# An antibody Fv against a bacterial dehydratase, mutation by mutation

We start with an antibody Fv whose VH and VL loops lie across a largely helical face of its target, a putative bacterial pterin-4-alpha-carbinolamine dehydratase. Nobody has measured binding here; every structure and outcome comes from a prediction model.

The target: MSEHALSQPAIHLALKHLPSWQYQNNFIVNSYRFKNFVQAFEFMGRVADYAEQQNHHPDWSNCYNKVDISLTTHELGGVSERDFKLATLIEDLYQQYYLTK

The starting design: VH: QVQLVQSGAEVKKPGASVKVSCKASGYDLKFSLVHWVRQAPGQGLEWMGYIRILIRSTNYHQNFKDRVTMTRDTSISTAYMELSRLRSDDTAVYYCARLSLLEFESYNMRPWGQGTTVTVSS VL: DIVMSQSPSSLSASVGDRVTITCKSSQSLYDSLAEHNMLAWYQQKPGKSPKLLIYWASSLESGVPDRFSGSGSGTDFTLTISSLQPEDFATYYCQQDRDNYTFGQGTKLEIK

Backbone model:
Amino acid sequence: MSEHALSQPAIHLALKHLPSWQYQNNFIVNSYRFKNFVQAFEFMGRVADYAEQQNHHPDWSNCYNKVDISLTTHELGGVSERDFKLATLIEDLYQQYYLTK
Amino acid sequence: QVQLVQSGAEVKKPGASVKVSCKASGYDLKFSLVHWVRQAPGQGLEWMGYIRILIRSTNYHQNFKDRVTMTRDTSISTAYMELSRLRSDDTAVYYCARLSLLEFESYNMRPWGQGTTVTVSS
Amino acid sequence: DIVMSQSPSSLSASVGDRVTITCKSSQSLYDSLAEHNMLAWYQQKPGKSPKLLIYWASSLESGVPDRFSGSGSGTDFTLTISSLQPEDFATYYCQQDRDNYTFGQGTKLEIK
């Protein structure tokens, strides 16, 4: 893993592979919506498992069927590879199990 | 150390299909795109598309969209490319190449597999 | 597709020569958010897979000799080999990744 905050150009290149995510105020952020609260909470539980495995945790909130997720690496003062690894796991989890057609 | 190893050469008749494998050794393909690029004899490189390994998401070049299928088996770190309704002008060397989604300072194709020769002849 | 045109299609040169190969794209490869030109150069020897030399038009890939350099921006790009070595006789391809992926048709560099 990298031990430094990413440059803004590096963040924008990485976001090409996470098109629903945005860079805002030194965080990468996304919002997810679900069929109901039960699915939103289940999703958060699966994200929590990834966060524990990666030893890296989101700044997030839930309101009914919406989950707002913000990622940064506070000890590095910005967005790092750890944030993008977790964001990638989160996005792939959503796409695989929760994205409806 | 880290390599992509492709399946062996194939000889096919027009109208058949071919499925080429690309196995990673020394690392996990989970957070990767696997690109497929072909090269006809004496010709240049032609990008066919990629698969995003974790979720099987694909992006095919329009020239191959209706004949190519890219898949994977994450349990054995292997990607596959299948090309159907083969024609004689599909005779080429087919390469796989990895792009790591976690190498944030340069998103480039490396490493490449050794290539798989597919010959289509009547 | 962004069309990539290389020049020349083939080139004869001697060991020690300075060699330039050009690549022109049908659209600008500059990405203002990434602050890079989305252009790479590859070397391919007969019977071998391509090898990355240069990315972002001018950045040297790790392990590539510094006699290789890239320059240019927008739609016009150049690969330079400052003092040709015997192992440099190969085919060279430019490649864009601004919008999907497209390779130039290649430039074959032969010993004179």

Numbering runs sequentially along each chain, not by an antibody scheme. Binder residues carry the label VH or VL.

Look first at the target's N-terminal helix. VL A34, VL M38, VL W56 and VH Y107 gather around target L13, and VL D31 forms a salt bridge with target K16. VH L101 rests against target H17, whose backbone makes a hydrogen bond with VH R52. On the C-terminal helix, VH F31 covers target K85, T88 and L89, while VH L54 and VH I55 meet target D92. VH F104 reaches both helices.

## VL M38R

Our first candidate, VL M38R, is predicted to diminish binding. The CDR-L1 methionine lies against target L13, and with arginine the model cannot place the antibody reliably. A charged group is probably a poor neighbour for that leucine. We keep the starting design.

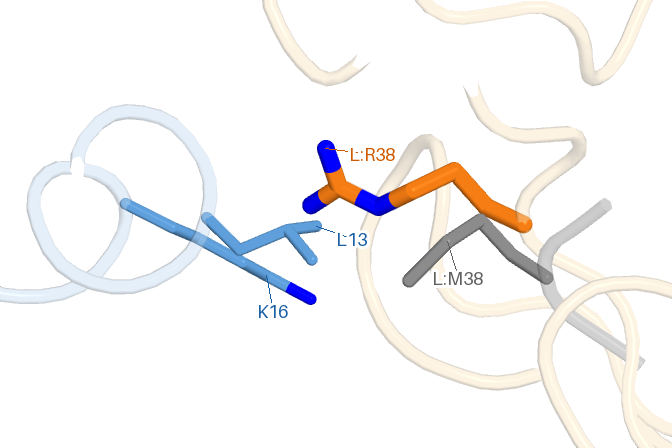
VL M38R beside target L13 and K16, with the old side chain in gray, the new one in orange and target residues in blue. Dashes in these pictures mark polar contacts in a single prediction; a bond that most other predictions lack is treated as absent in the text.

## VL A34M

With VL A34M, the antibody is less likely to bind, by the model. This CDR-L1 alanine also touches target L13, and the mutant gives no dependable arrangement to inspect. Methionine suits leucine chemically, so its length may be the trouble. Alanine stays.

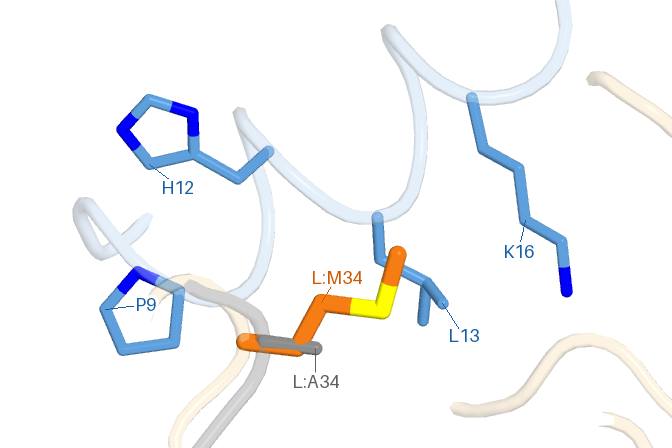
VL A34M with target P9, H12, L13 and K16.

## VH L101I

VH L101I leaves predicted binding about where it was. Either isomer rests on target H17 from CDR-H3, although VH Y107 loses touch with target A34. The position of the branch seems to matter little, and we stay with leucine.

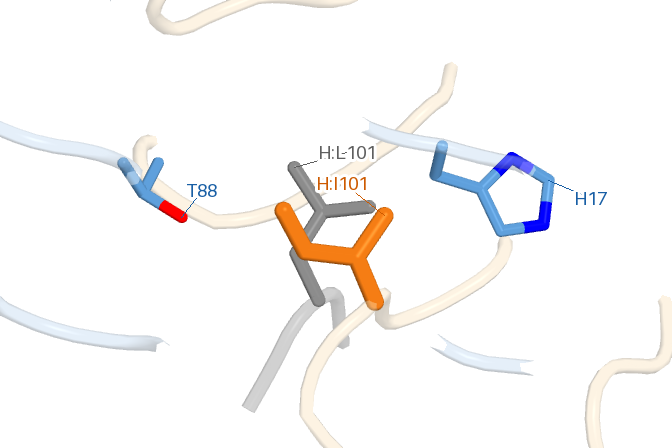
VH L101I with target H17 and T88.

## VH F104L and VL W56I

Together, VH F104L and VL W56I make no appreciable difference to predicted binding. Leucine reaches the same target residues as phenylalanine: L6, A14, E81 and F84. In CDR-L2, isoleucine only grazes target L13, where tryptophan lay against it. Meanwhile, target K16 trades its salt bridge with VL D31 for a salt bridge and backbone hydrogen bond with VL D97. Gains and losses may cancel. Neither mutation is kept.

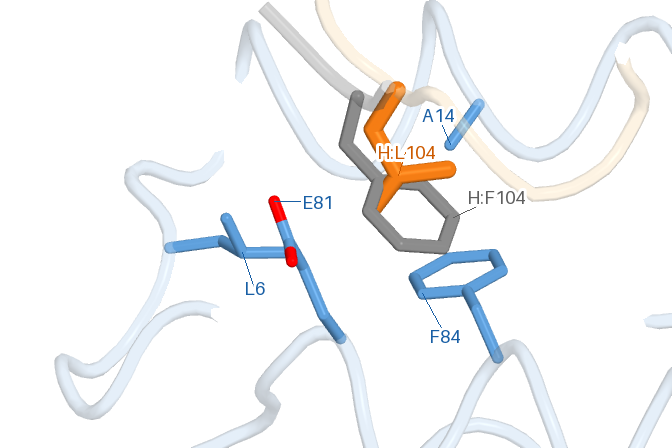
VH F104L among target L6, A14, E81 and F84.

## VH L102M and VL A34V

The pair VH L102M and VL A34V is predicted to boost binding. In CDR-H3, leucine only skims target E81 and K85, whereas methionine settles against K85 and T88. Valine keeps alanine's contact with target L13 and adds H12, though VL M38 slips off L13.

Both mutations plausibly fill spare room, but we cannot divide the credit. This becomes the best design so far, and we build on it.

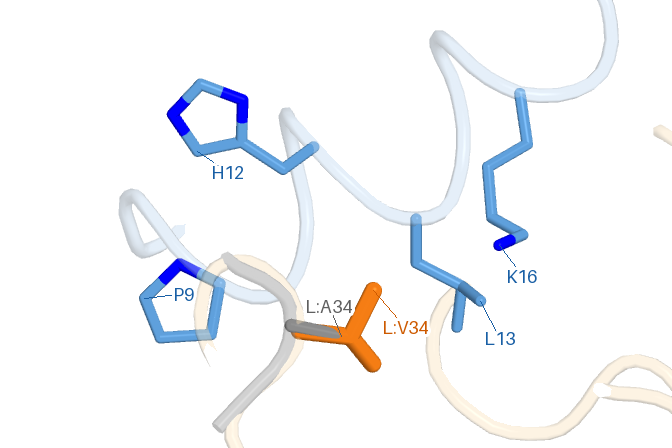
VL A34V with target P9, H12, L13 and K16.

## VH I55V

By the model, VH I55V is about as likely to bind as the best design so far. This CDR-H2 isoleucine now lies against target D92 and Q95, and valine reaches both. The extra carbon appears dispensable, but with nothing gained, isoleucine remains.

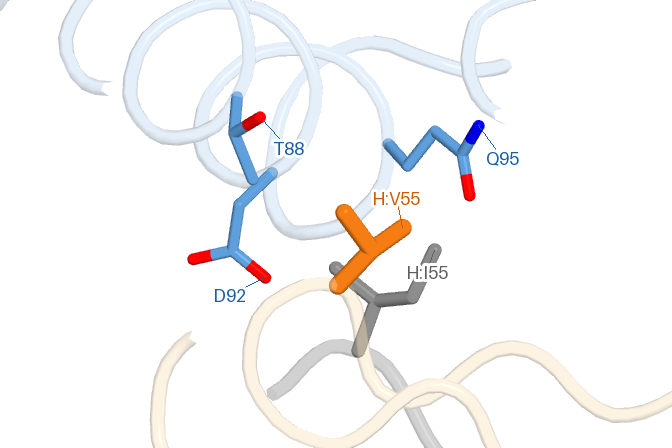
VH I55V with target T88, D92 and Q95.

## VH F104G

Now take VH F104G, which is predicted to diminish binding sharply. The ring spans target A14 on one helix and E81 and F84 on the other. Without it, the model finds no trustworthy fit. Leucine was tolerated here in a paired candidate, so the likely problem is lost hydrophobic bulk, perhaps along with a floppier loop. We retain phenylalanine.

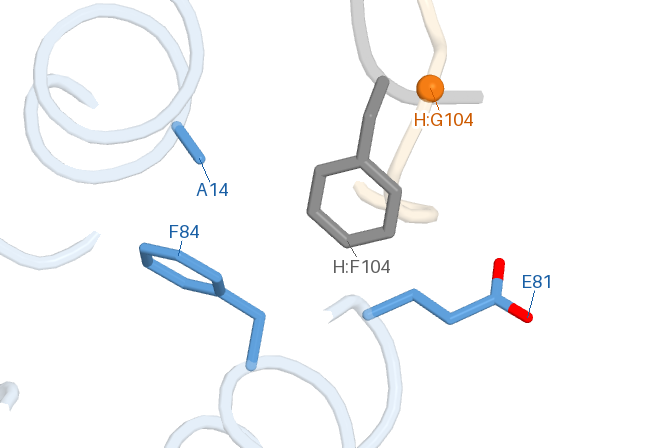
VH F104G with target A14, E81 and F84.

## VH S106Y

The prediction hardly moves for VH S106Y. The CDR-H3 serine just brushes target L13, and tyrosine finds no lasting partner on the target. Extra bulk presumably helps only if it meets something. The mutation is dropped.

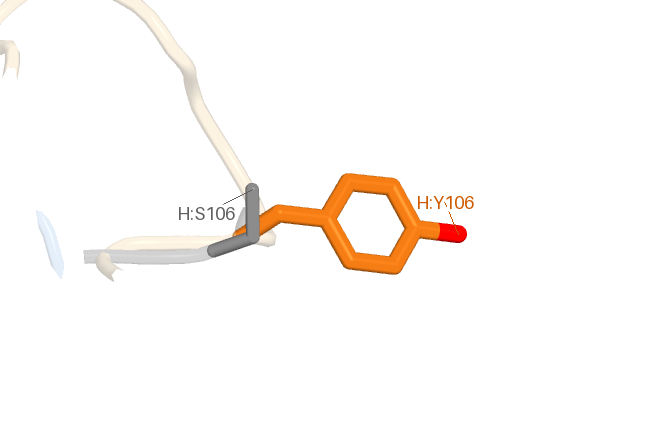
VH S106Y, with no target residue near enough to be drawn.

## VH F31L

VH F31L has little effect on modelled binding. The CDR-H1 ring covers target K85, T88 and L89, while leucine holds only L89. That suggests the wider coverage contributes little. The best design so far is unchanged.

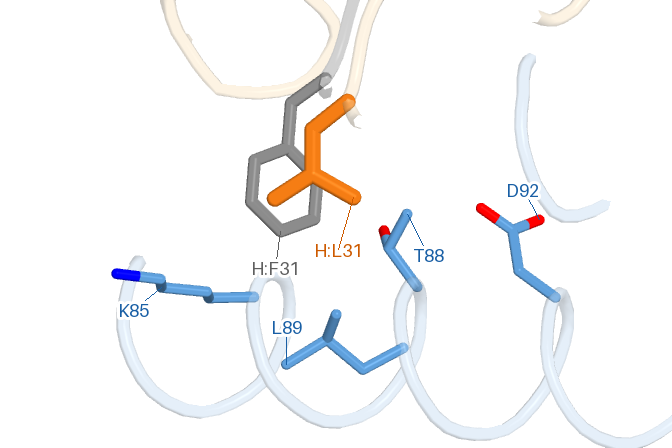
VH F31L with target K85, T88, L89 and D92.

## VH I55K and VL W56I

Combine VH I55K with VL W56I, and the model finds the antibody less likely to bind. Lysine keeps the contact with target Q95 but loses D92, despite their opposite charges. On VL, tryptophan's light touch on target L13 disappears. Target K16 loses its salt bridge with VL D31, gains a backbone hydrogen bond with VL D97, and is no longer near the positive VL R98.

VL W56I appeared earlier in a neutral pair, which casts suspicion on the lysine without isolating it. We discard both.

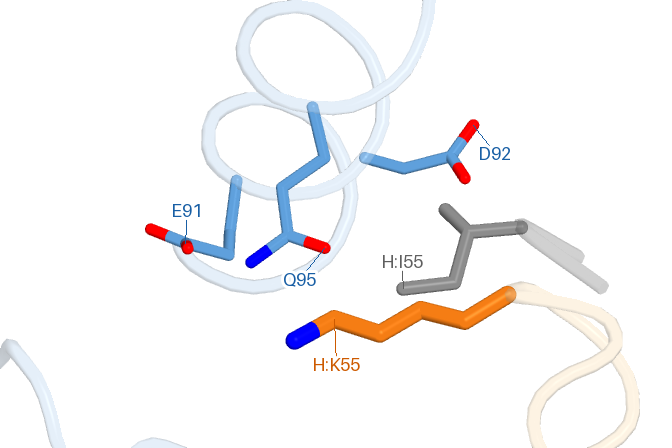
VH I55K with target E91, D92 and Q95.

## VH I55R and VL L33I

VH I55R with VL L33I is predicted to diminish binding. Arginine still meets target D92 and Q95, though without a salt bridge, and the VL isoleucine preserves leucine's contact with target H12. VL R98 and target K16 also separate, which should ease repulsion. The contacts do not explain this loss, and neither mutation goes forward.

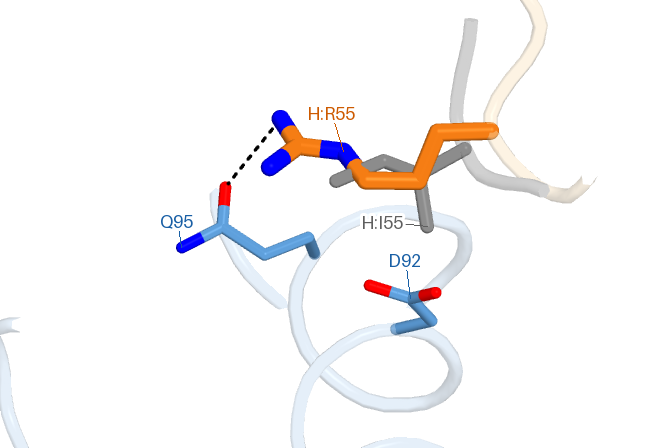
VH I55R with target D92 and Q95.

## VH F31Y

With VH F31Y, predicted binding holds steady. Tyrosine keeps phenylalanine's contacts with target K85 and L89 but gives up T88, and its hydroxyl gains no hydrogen bond to the target. Phenylalanine stays.

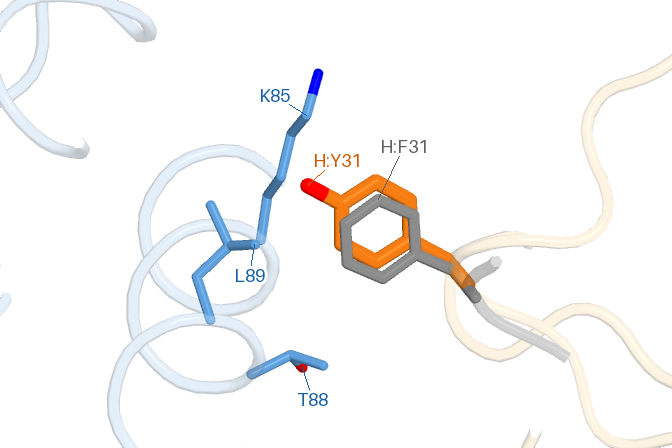
VH F31Y with target K85, T88 and L89.

## VH Y107Q

VH Y107Q makes the antibody more likely to bind, by the model. The CDR-H3 tyrosine lies across target L13, A14 and H17, while glutamine touches only L13. Lost contacts do not by themselves explain a gain; perhaps a slimmer, flexible side chain fits more comfortably against this helix. The candidate becomes the best design so far.

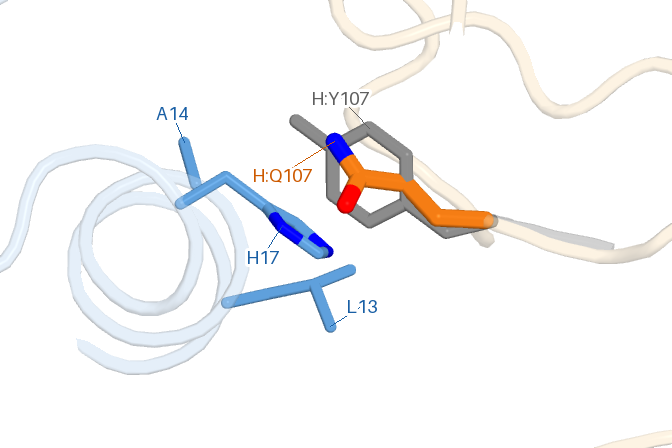
VH Y107Q with target L13, A14 and H17.

## VL Y101N

The model is essentially indifferent to VL Y101N. The CDR-L3 tyrosine makes only glancing contact with target H17, and asparagine has no consistent contact. VH L33 comes up against H17, possibly compensating. We keep tyrosine.

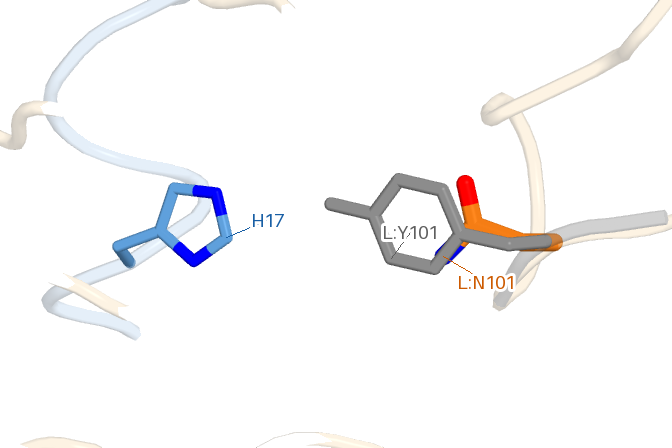
VL Y101N with target H17.

## VH R52H

VH R52H is predicted to boost binding greatly. At this stage, the CDR-H2 arginine makes a hydrogen bond to the backbone of target H17 and a salt bridge with target D92. Histidine gives up both, merely brushing target H17 and T88.

But watch the neighbours. VH L33 and VH Y50 close onto target H17, and VH L54 picks up target L89 as VH F31 releases it. The shorter side chain may let the surfaces sit closer, while avoiding the cost of burying a charge. We adopt the mutation.

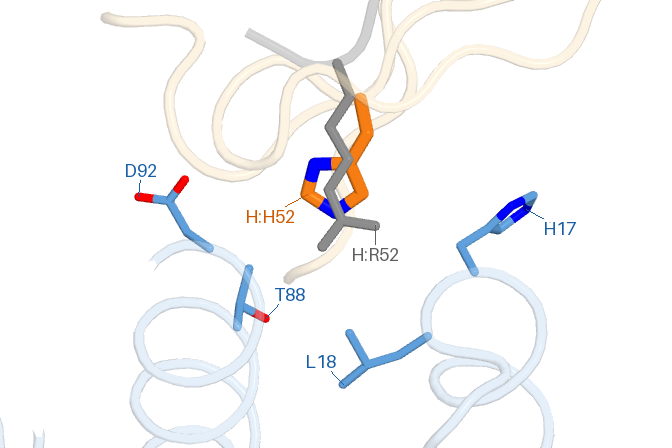
VH R52H with target H17, L18, T88 and D92.

## The design with VH R52H, VH L102M, VH Y107Q and VL A34V

These four mutations give the best design overall. By the model, it is far more likely to bind than the start, and its interface is predicted with confidence.

Its sequence: VH: QVQLVQSGAEVKKPGASVKVSCKASGYDLKFSLVHWVRQAPGQGLEWMGYIHILIRSTNYHQNFKDRVTMTRDTSISTAYMELSRLRSDDTAVYYCARLSLMEFESQNMRPWGQGTTVTVSS VL: DIVMSQSPSSLSASVGDRVTITCKSSQSLYDSLVEHNMLAWYQQKPGKSPKLLIYWASSLESGVPDRFSGSGSGTDFTLTISSLQPEDFATYYCQQDRDNYTFGQGTKLEIK

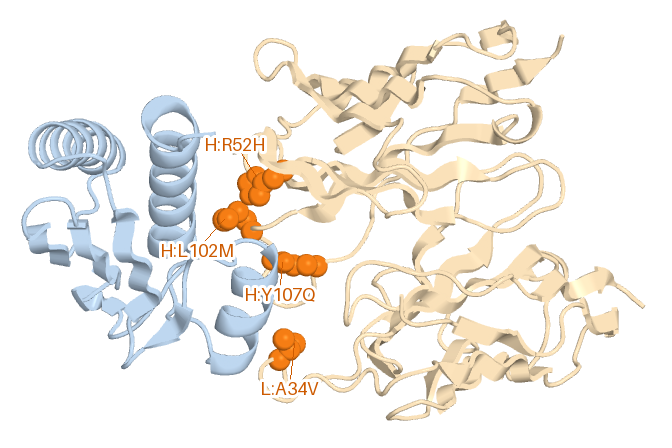
The whole final complex, with the target in pale blue, the binder in pale orange and side chains that differ from the start as orange spheres.

So what does this target want? The predictions favor a substantial hydrophobic side chain at VH 104, bridging the helices. They favor methionine at VH 102, against target K85, together with a compact valine at VL 34, against target H12 and L13. They prefer glutamine to tyrosine at VH 107 and, strongly, histidine to arginine at VH 52.

Around these positions, target H17 is enclosed by VH L33, VH Y50 and VH L101, with a hydrogen bond to VL Y101. Salt bridges join VL D31 to target K16 and VH R56 to target D92. There is some freedom: VH 31 accepts leucine or tyrosine, VH 55 valine, and VH 101 isoleucine.

The predictions argue against glycine at VH 104, arginine at VL 38 and methionine at VL 34. More tentatively, since both examples came with a second mutation, they also discourage a positive charge at VH 55, even with target D92 next door.